# Nanobody edits against a bacterial 4-carboxymuconolactone decarboxylase

Target sequence: MSDVTERGLKFFAEIMGDERAEQMRQGITSDGFGAAIGKLATDYAFGAVWTRDGLERKQRSLVVIGVLIAQRQLLELKNHIRIGLTNGLTVREIEEALIQTLPYVGFPAVASATTAIVEVLREQGLDTTTRTAEERGML

Starting nanobody, numbered sequentially rather than by an antibody scheme: QVQLVESGGGLVQAEGSLRLSCLVSGDAFSVNALGWYRQAPGKQREFVARIDSEDDTEYADSVRGRFTISKDNSKKTLYLQMGSLQPEDTAVYYCRLFSFDDYWGQGTQVTVSS

A model of the two together, with the target as the first chain:
């Protein structure tokens, strides 16, 4: 396996866990549907982009979170909140990132993102007292 | 395979101090966030403290100023220094390696007598 692929798999293992990384390794070396896409993600996203110098992992997570809020990709946003917490984002930093997007994506996108983010924070035991906009009747 | 083993729990008098340790296997120790949670009898597991690879910390309001989280990368050990302990701090304390898949220790009992 190439150096970039091994670097991507190591990064994936650190973020996603050893079991998922082994499944990815087996999947990208197979001839199954999605194997080439998985290898491109491993090499390009993880091995070539996420592992670059110049930004810390949690700073990179903030960039990704901002993009996903703007694109209204709520399911993938939830995944990247978990990844952001893994990379060291605090609840306060996540809240400030959400606030920072408001002038650029507008209140409806922020409200939807808030709901998704709170669901993850509750799942993680990090916020059991915050009510979503839906719970407060704002959506 | 990631494994987390807590130690250092025990019985302590109110206003006392205790230091918890968590030995973590695996290369993610130095690059992922790590944390402590606790669960009192009949309650849900609650967040206590976390620390990231840059030594930035976050604490629950109930323990801020009394507890200090730290780590030693060379020993792959996470610590929780608990001071000014109160009976309300009585719980099983769990360490956690943050990951997409959750990794938890077995827990260590802390009991604070009045």
């Amino acid at each position: 396996m190439s150096d970039v692929t091994e670097r991507g798999l190591k990064f994936f293992a650190e973020i996603m866990g050893d079991e998922r990384a082994e499944q990815m390794r087996q999947g990208i070396t197979s001839d199954g549907f999605g194997a080439a896409i998985g290898k491109l993600a491993t090499d390009y996203a993880f091995g070539a982009v996420w592992t670059r110098d110049g930004l810390e992992r949690k700073q990179r997570s903030l960039v990704v979170i901002g993009v996903l809020i703007a694109q209204r990709q709520l399911l993938e946003l939830k995944n990247h909140i978990r990844i952001g917490l893994t990379n060291g984002l605090t609840v306060r930093e996540i809240e400030e990132a959400l606030i920072q997007t408001l002038p650029y994506v507008g209140f409806p996108a922020v409200a939807s993102a808030t709901t998704a983010i709170v669901e993850v924070l509750r799942e993680q035991g990090l916020d059991t007292t915050t009510r979503t906009a839906e719970e407060r009747g704002m959506l | 395979q990631v494994q987390l083993v807590e130690s250092g729990g025990g019985l302590v008098q109110a206003e006392g101090s205790l230091r918890l340790s968590c030995l973590v296997s695996g290369d993610a120790f130095s690059v992922n966030a790590l944390g402590w949670y606790r669960q009192a009898p009949g309650k849900q597991r609650e967040f206590v403290a976390r620390i990231d690879s840059e030594d930035d910390t976050e604490y629950a309001d109930s323990v801020r100023g009394r507890f200090t989280i730290s780590k030693d990368n060379s020993k792959k050990t996470l610590y929780l220094q608990m001071g000014s302990l109160q009976p309300e701090d009585t719980a099983v304390y769990y360490c956690r390696l943050f990951s997409f898949d959750d990794y938890w220790g077995q827990g260590t009992q802390v009991t604070v007598s009045s």

All structures and outcomes described here are computational predictions, and none has been measured.

## D56E

D56E, in CDR2, is predicted to diminish binding. Like Asp56, the longer Glu56 forms a salt bridge with target Lys58 and lies near the like-charged target Glu93. These unchanged contacts do not explain the decline. The starting design remains the incumbent.

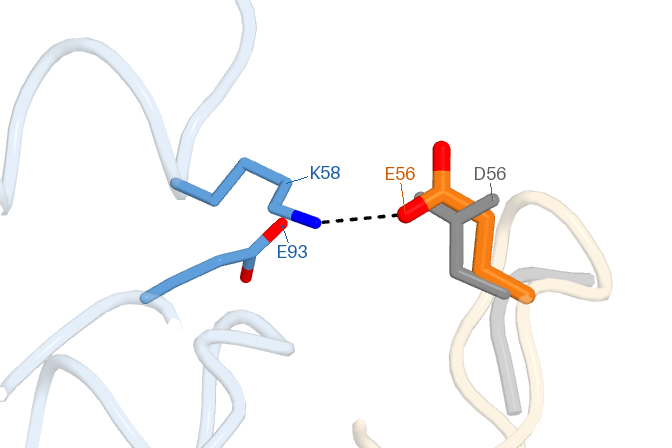
D56E beside target Lys58 and Glu93, with the old side chain gray, the new one orange and target residues blue. These views use one predicted model apiece and draw its polar contacts as dashes; some don't hold up in repeat predictions, and the text doesn't count them.

## A33F

With A33F in CDR1, the candidate is expected to be a much weaker binder. Ala33 hydrogen-bonds to target Thr86, backbone to backbone, whereas the variant cannot be placed reliably. So close an approach probably leaves no room for a phenyl ring.

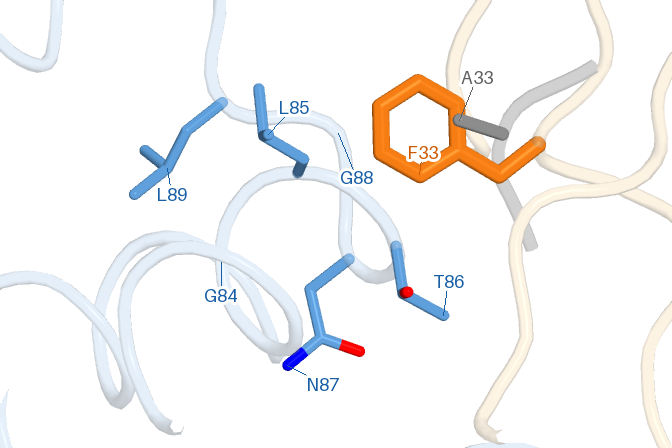
A33F, overlaid on the earlier pose, near target Leu85, Thr86 and Asn87.

## D101W

The CDR3 edit D101W ranks far worse. Asp101 rests against target Arg20 and pairs with its charge, while the tryptophan variant has no dependable pose. Lost charge, added bulk or both may be responsible.

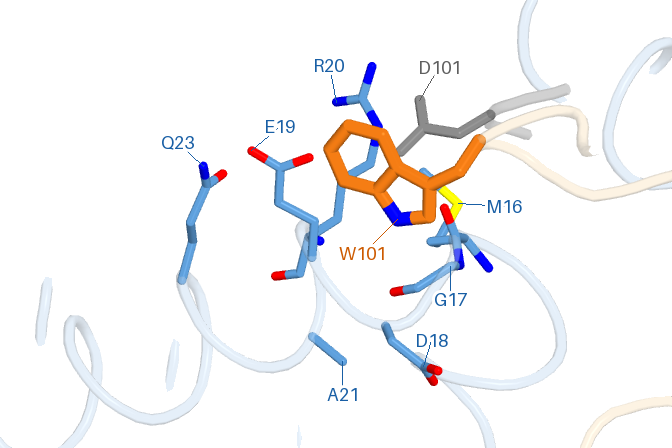
D101W, overlaid on the earlier pose, near target residues Met16 to Ala21.

## R96N

Predicted binding is sharply reduced by R96N in CDR3. Arg96 hydrogen-bonds to target Gln124, and the candidate's placement becomes uncertain without it. Asparagine can also donate hydrogen bonds but may be too short to reach.

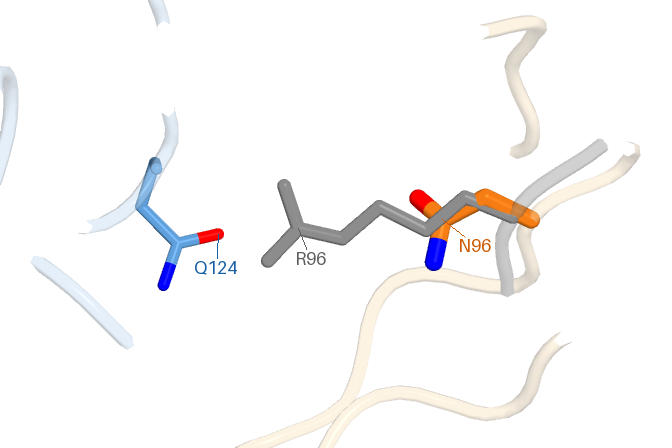
R96N with target Gln124.

## S99L

S99L, also in CDR3, is predicted to diminish binding greatly. Ser99 hydrogen-bonds to the backbone of target Ile15 and Gly17. Leucine lacks a hydroxyl and probably crowds this stretch of backbone, and no convincing complex emerges.

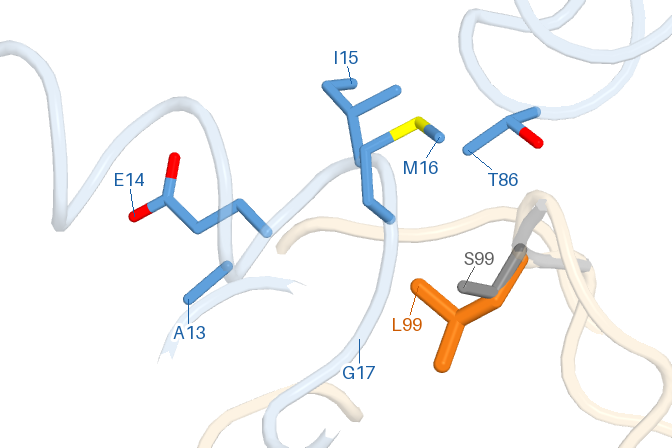
S99L among target residues Ala13 to Gly17 and Thr86.

## R50I and D56S

Together, the CDR2 edits R50I and D56S rank far worse, and the pose is unresolved. Isoleucine cannot make the hydrogen bonds from Arg50 to the backbone of target Leu85 and Leu89, and serine cannot form a salt bridge with target Lys58. The two effects are not separated.

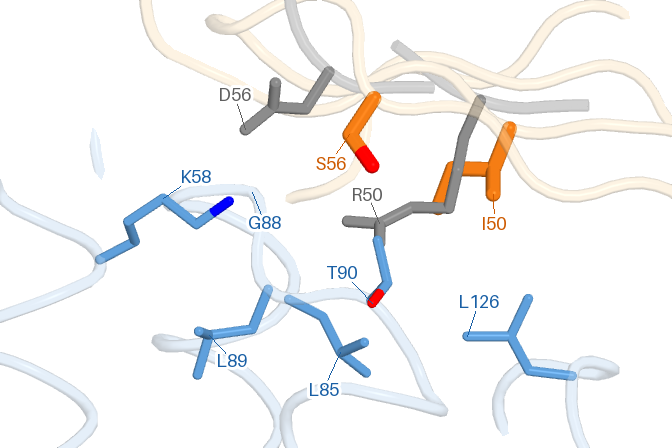
R50I and D56S near target Lys58, Leu85 and Leu89.

## A28L, E54D and S99T

A candidate combining A28L in CDR1, E54D in CDR2 and S99T in CDR3 is expected to be a much weaker binder. In the incumbent, Ala28 touches target Glu14, Glu54 lies near the like-charged target Glu56, and Ser99 bonds to target backbone. The variant gives no trustworthy pose, and no single edit can be blamed.

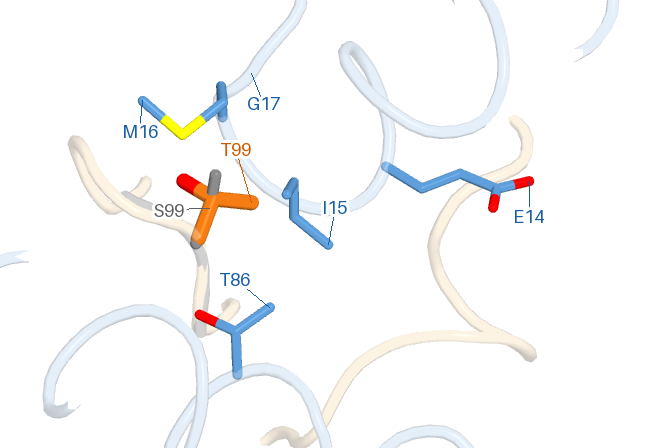
S99T near target residues Glu14 to Gly17 and Thr86.

## D56G

D56G, in CDR2, is predicted to boost binding. Gly56 makes no lasting target contact, giving up the salt bridge to target Lys58 but escaping the nearby target Glu93. Binder Asp101 also gains a backbone-to-backbone hydrogen bond with target Met16. Relief of repulsion, or greater loop freedom, may outweigh the lost bridge. This candidate becomes the incumbent.

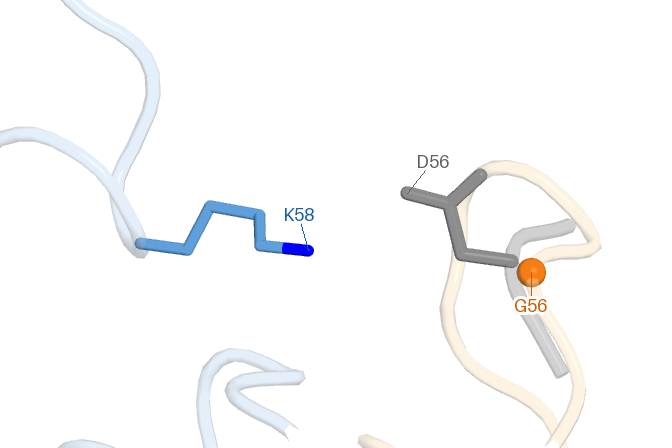
D56G with target Lys58.

## S99R and D101E

Pairing S99R with D101E in CDR3 greatly reduces predicted binding and leaves the pose in doubt. Arginine is much larger than the backbone-bonded Ser99, and glutamate extends the charge that pairs with target Arg20. Either could disturb a close fit.

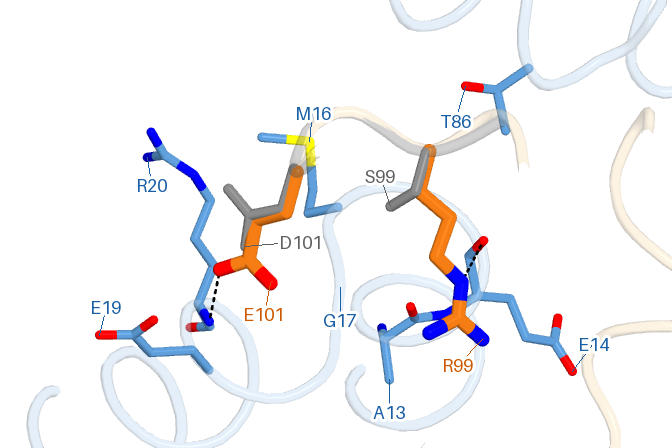
S99R and D101E near target Glu14, Met16, Gly17 and Arg20.

## V31N

V31N, in CDR1, ranks far worse. Val31 lies against target Glu14 and Arg57, whereas Asn31 hydrogen-bonds to target Asp18 in a shifted pose. Binder Arg50 and Tyr37 find new contacts, but Asn32 and Ala33 lose their hold on target Thr86, and Tyr37 loses its bond to target Gln124. The new contacts apparently do not compensate.

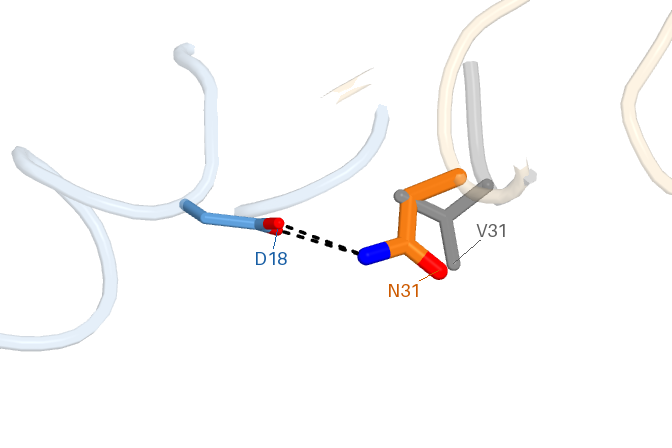
V31N with target Asp18, the old binder overlaid on the new pose.

## D52G and S99T

Predicted binding is improved when D52G in CDR2 accompanies S99T in CDR3. Gly52 gives up a salt bridge with target Lys58 and only grazes target Gly88. Thr99 trades the serine's hydrogen bonds for light contact with target residues Glu14 to Gly17 and Thr86. Binder Arg50 now reaches target Leu126, and Tyr103 gains a hydrogen bond to target Asp18.

These contacts do not clearly explain the gain, and neither edit is isolated, although threonine is evidently tolerated in this setting. Both edits enter the incumbent.

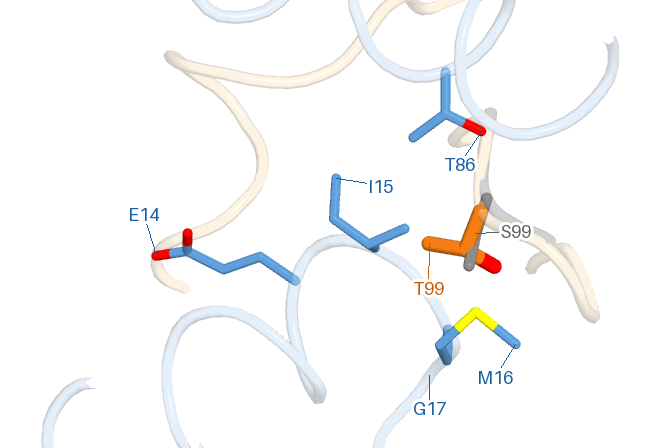
S99T beside target Glu14, Ile15, Met16, Gly17 and Thr86.

## A28L

On its own, the CDR1 edit A28L is expected to give a weaker binder. Leu28 touches target Glu14 as alanine does, but binder Asn32 and Phe98 lose contact with target Thr86. The extra bulk may nudge the neighboring loops.

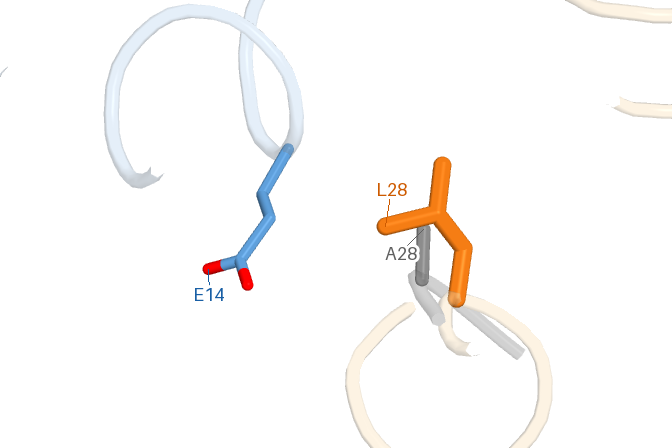
A28L with target Glu14.

## D101S

D101S, in CDR3, is predicted to diminish binding. Ser101 hydrogen-bonds to target Arg20 and the Met16 backbone but cannot preserve the salt bridge, and binder Phe98 slips off target Thr86. Since this edit removes charge without adding bulk, the charge itself appears useful.

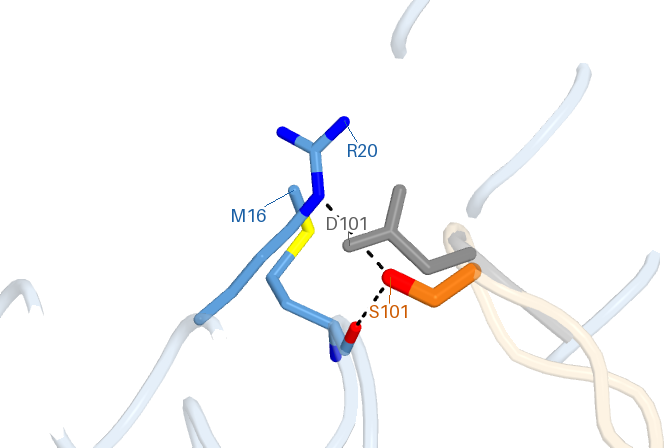
D101S with target Met16 and Arg20.

## T99N

The CDR3 edit T99N ranks worse. Like threonine, Asn99 only brushes the target, though it no longer reaches Met16. CDR1 contacts rearrange: Val31 trades target Arg57 for Glu14, Ala28 leaves Glu14, and Asn32 leaves Thr86. The longer amide may fit this space less well.

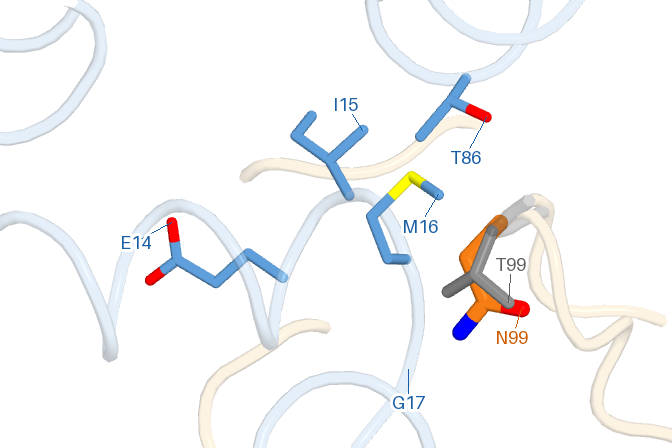
T99N near target residues Glu14 to Gly17 and Thr86.

## E54D, D55G and D102S

With E54D and D55G in CDR2 and D102S in CDR3, the candidate is expected to be a stronger binder. Glu54 sits against the like-charged target Glu56, whereas the shorter Asp54 forms a salt bridge with target Lys58. Position 55 has no persistent contact before or after, and Ser102 drops a faint contact with target Gln124.

In CDR3, the Thr99 backbone bonds to target Thr86, and Phe100 reaches target Ile83. Asp101 gains a salt bridge with target Arg82 while losing its bond to Met16. Better charge matching is a plausible cause, but credit cannot be divided. All three edits are carried forward.

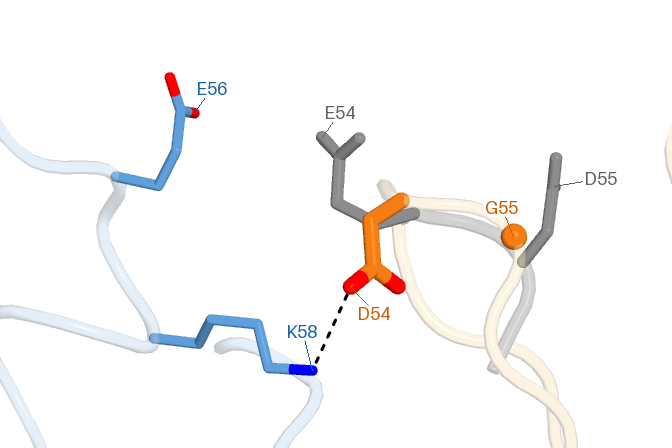
E54D and D55G near target Glu56 and Lys58.

## D54E, T99N and F100Y

Predicted binding is reduced by D54E in CDR2 together with T99N and F100Y in CDR3. Glu54 abandons target Lys58 and returns to target Glu56. Asn99 touches target Met16 but loses the backbone bond to Thr86. Tyr100 keeps most of the phenylalanine's contacts and hydrogen-bonds to target Asn79 and Arg82, but leaves Ile83. Binder Asp101 loses its bridge to Arg82.

Renewed repulsion may contribute, and T99N already ranks worse alone, so the effect of tyrosine is unknown. The incumbent stands.

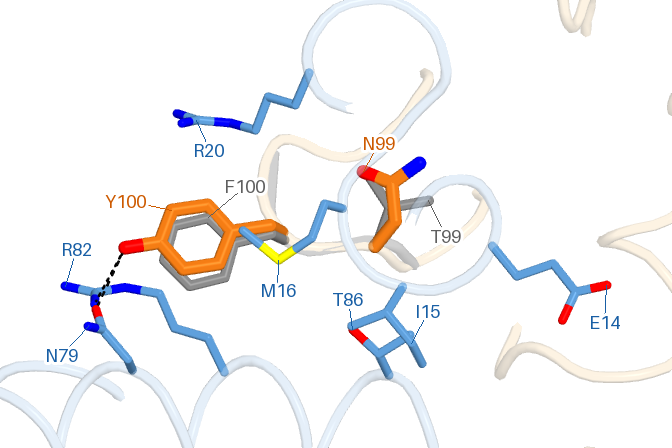
F100Y and T99N near target Ile15, Met16, Arg20, Asn79, Arg82 and Thr86.

## Final design

The best design carries D52G, E54D, D55G, D56G, S99T and D102S. It ranks far better than the start, with a confidently predicted interface.

Final sequence: QVQLVESGGGLVQAEGSLRLSCLVSGDAFSVNALGWYRQAPGKQREFVARIGSDGGTEYADSVRGRFTISKDNSKKTLYLQMGSLQPEDTAVYYCRLFTFDSYWGQGTQVTVSS

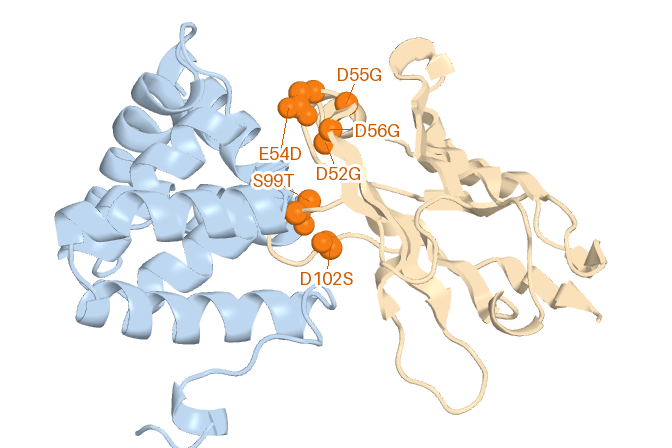
The final complex, with the target pale blue, the binder pale orange and changed side chains as orange spheres.

## What the predictions favor

In CDR3, the predictions favor an aromatic Phe100 lying among target Met16, Arg20, Asn79, Arg82 and Ile83. Beside it, they favor a small hydroxyl-bearing residue at 99 and an aspartate at 101 to meet target Arg20 and Arg82. A long hydrogen-bond donor at 96 reaches target Gln124.

In CDR1, small nonpolar residues suit positions 28, 31 and 33, with Asn32 and Ala33 held against target Thr86. In CDR2, Arg50 bonds to the backbone of target Leu85 and Leu89, and binder Glu58 to that of target Val91. The favored loop is glycine-rich and less acidic, with a short Asp54 pairing with target Lys58. Framework Tyr37 and Phe47, neither of which is varied, meet target Gln124 and Leu126.

The predictions disfavor bulky side chains at 28, 33, 99 and 101, asparagine at 31, 96 or 99, loss of the charge at 101, and acidic groups close to target Glu56 or Glu93.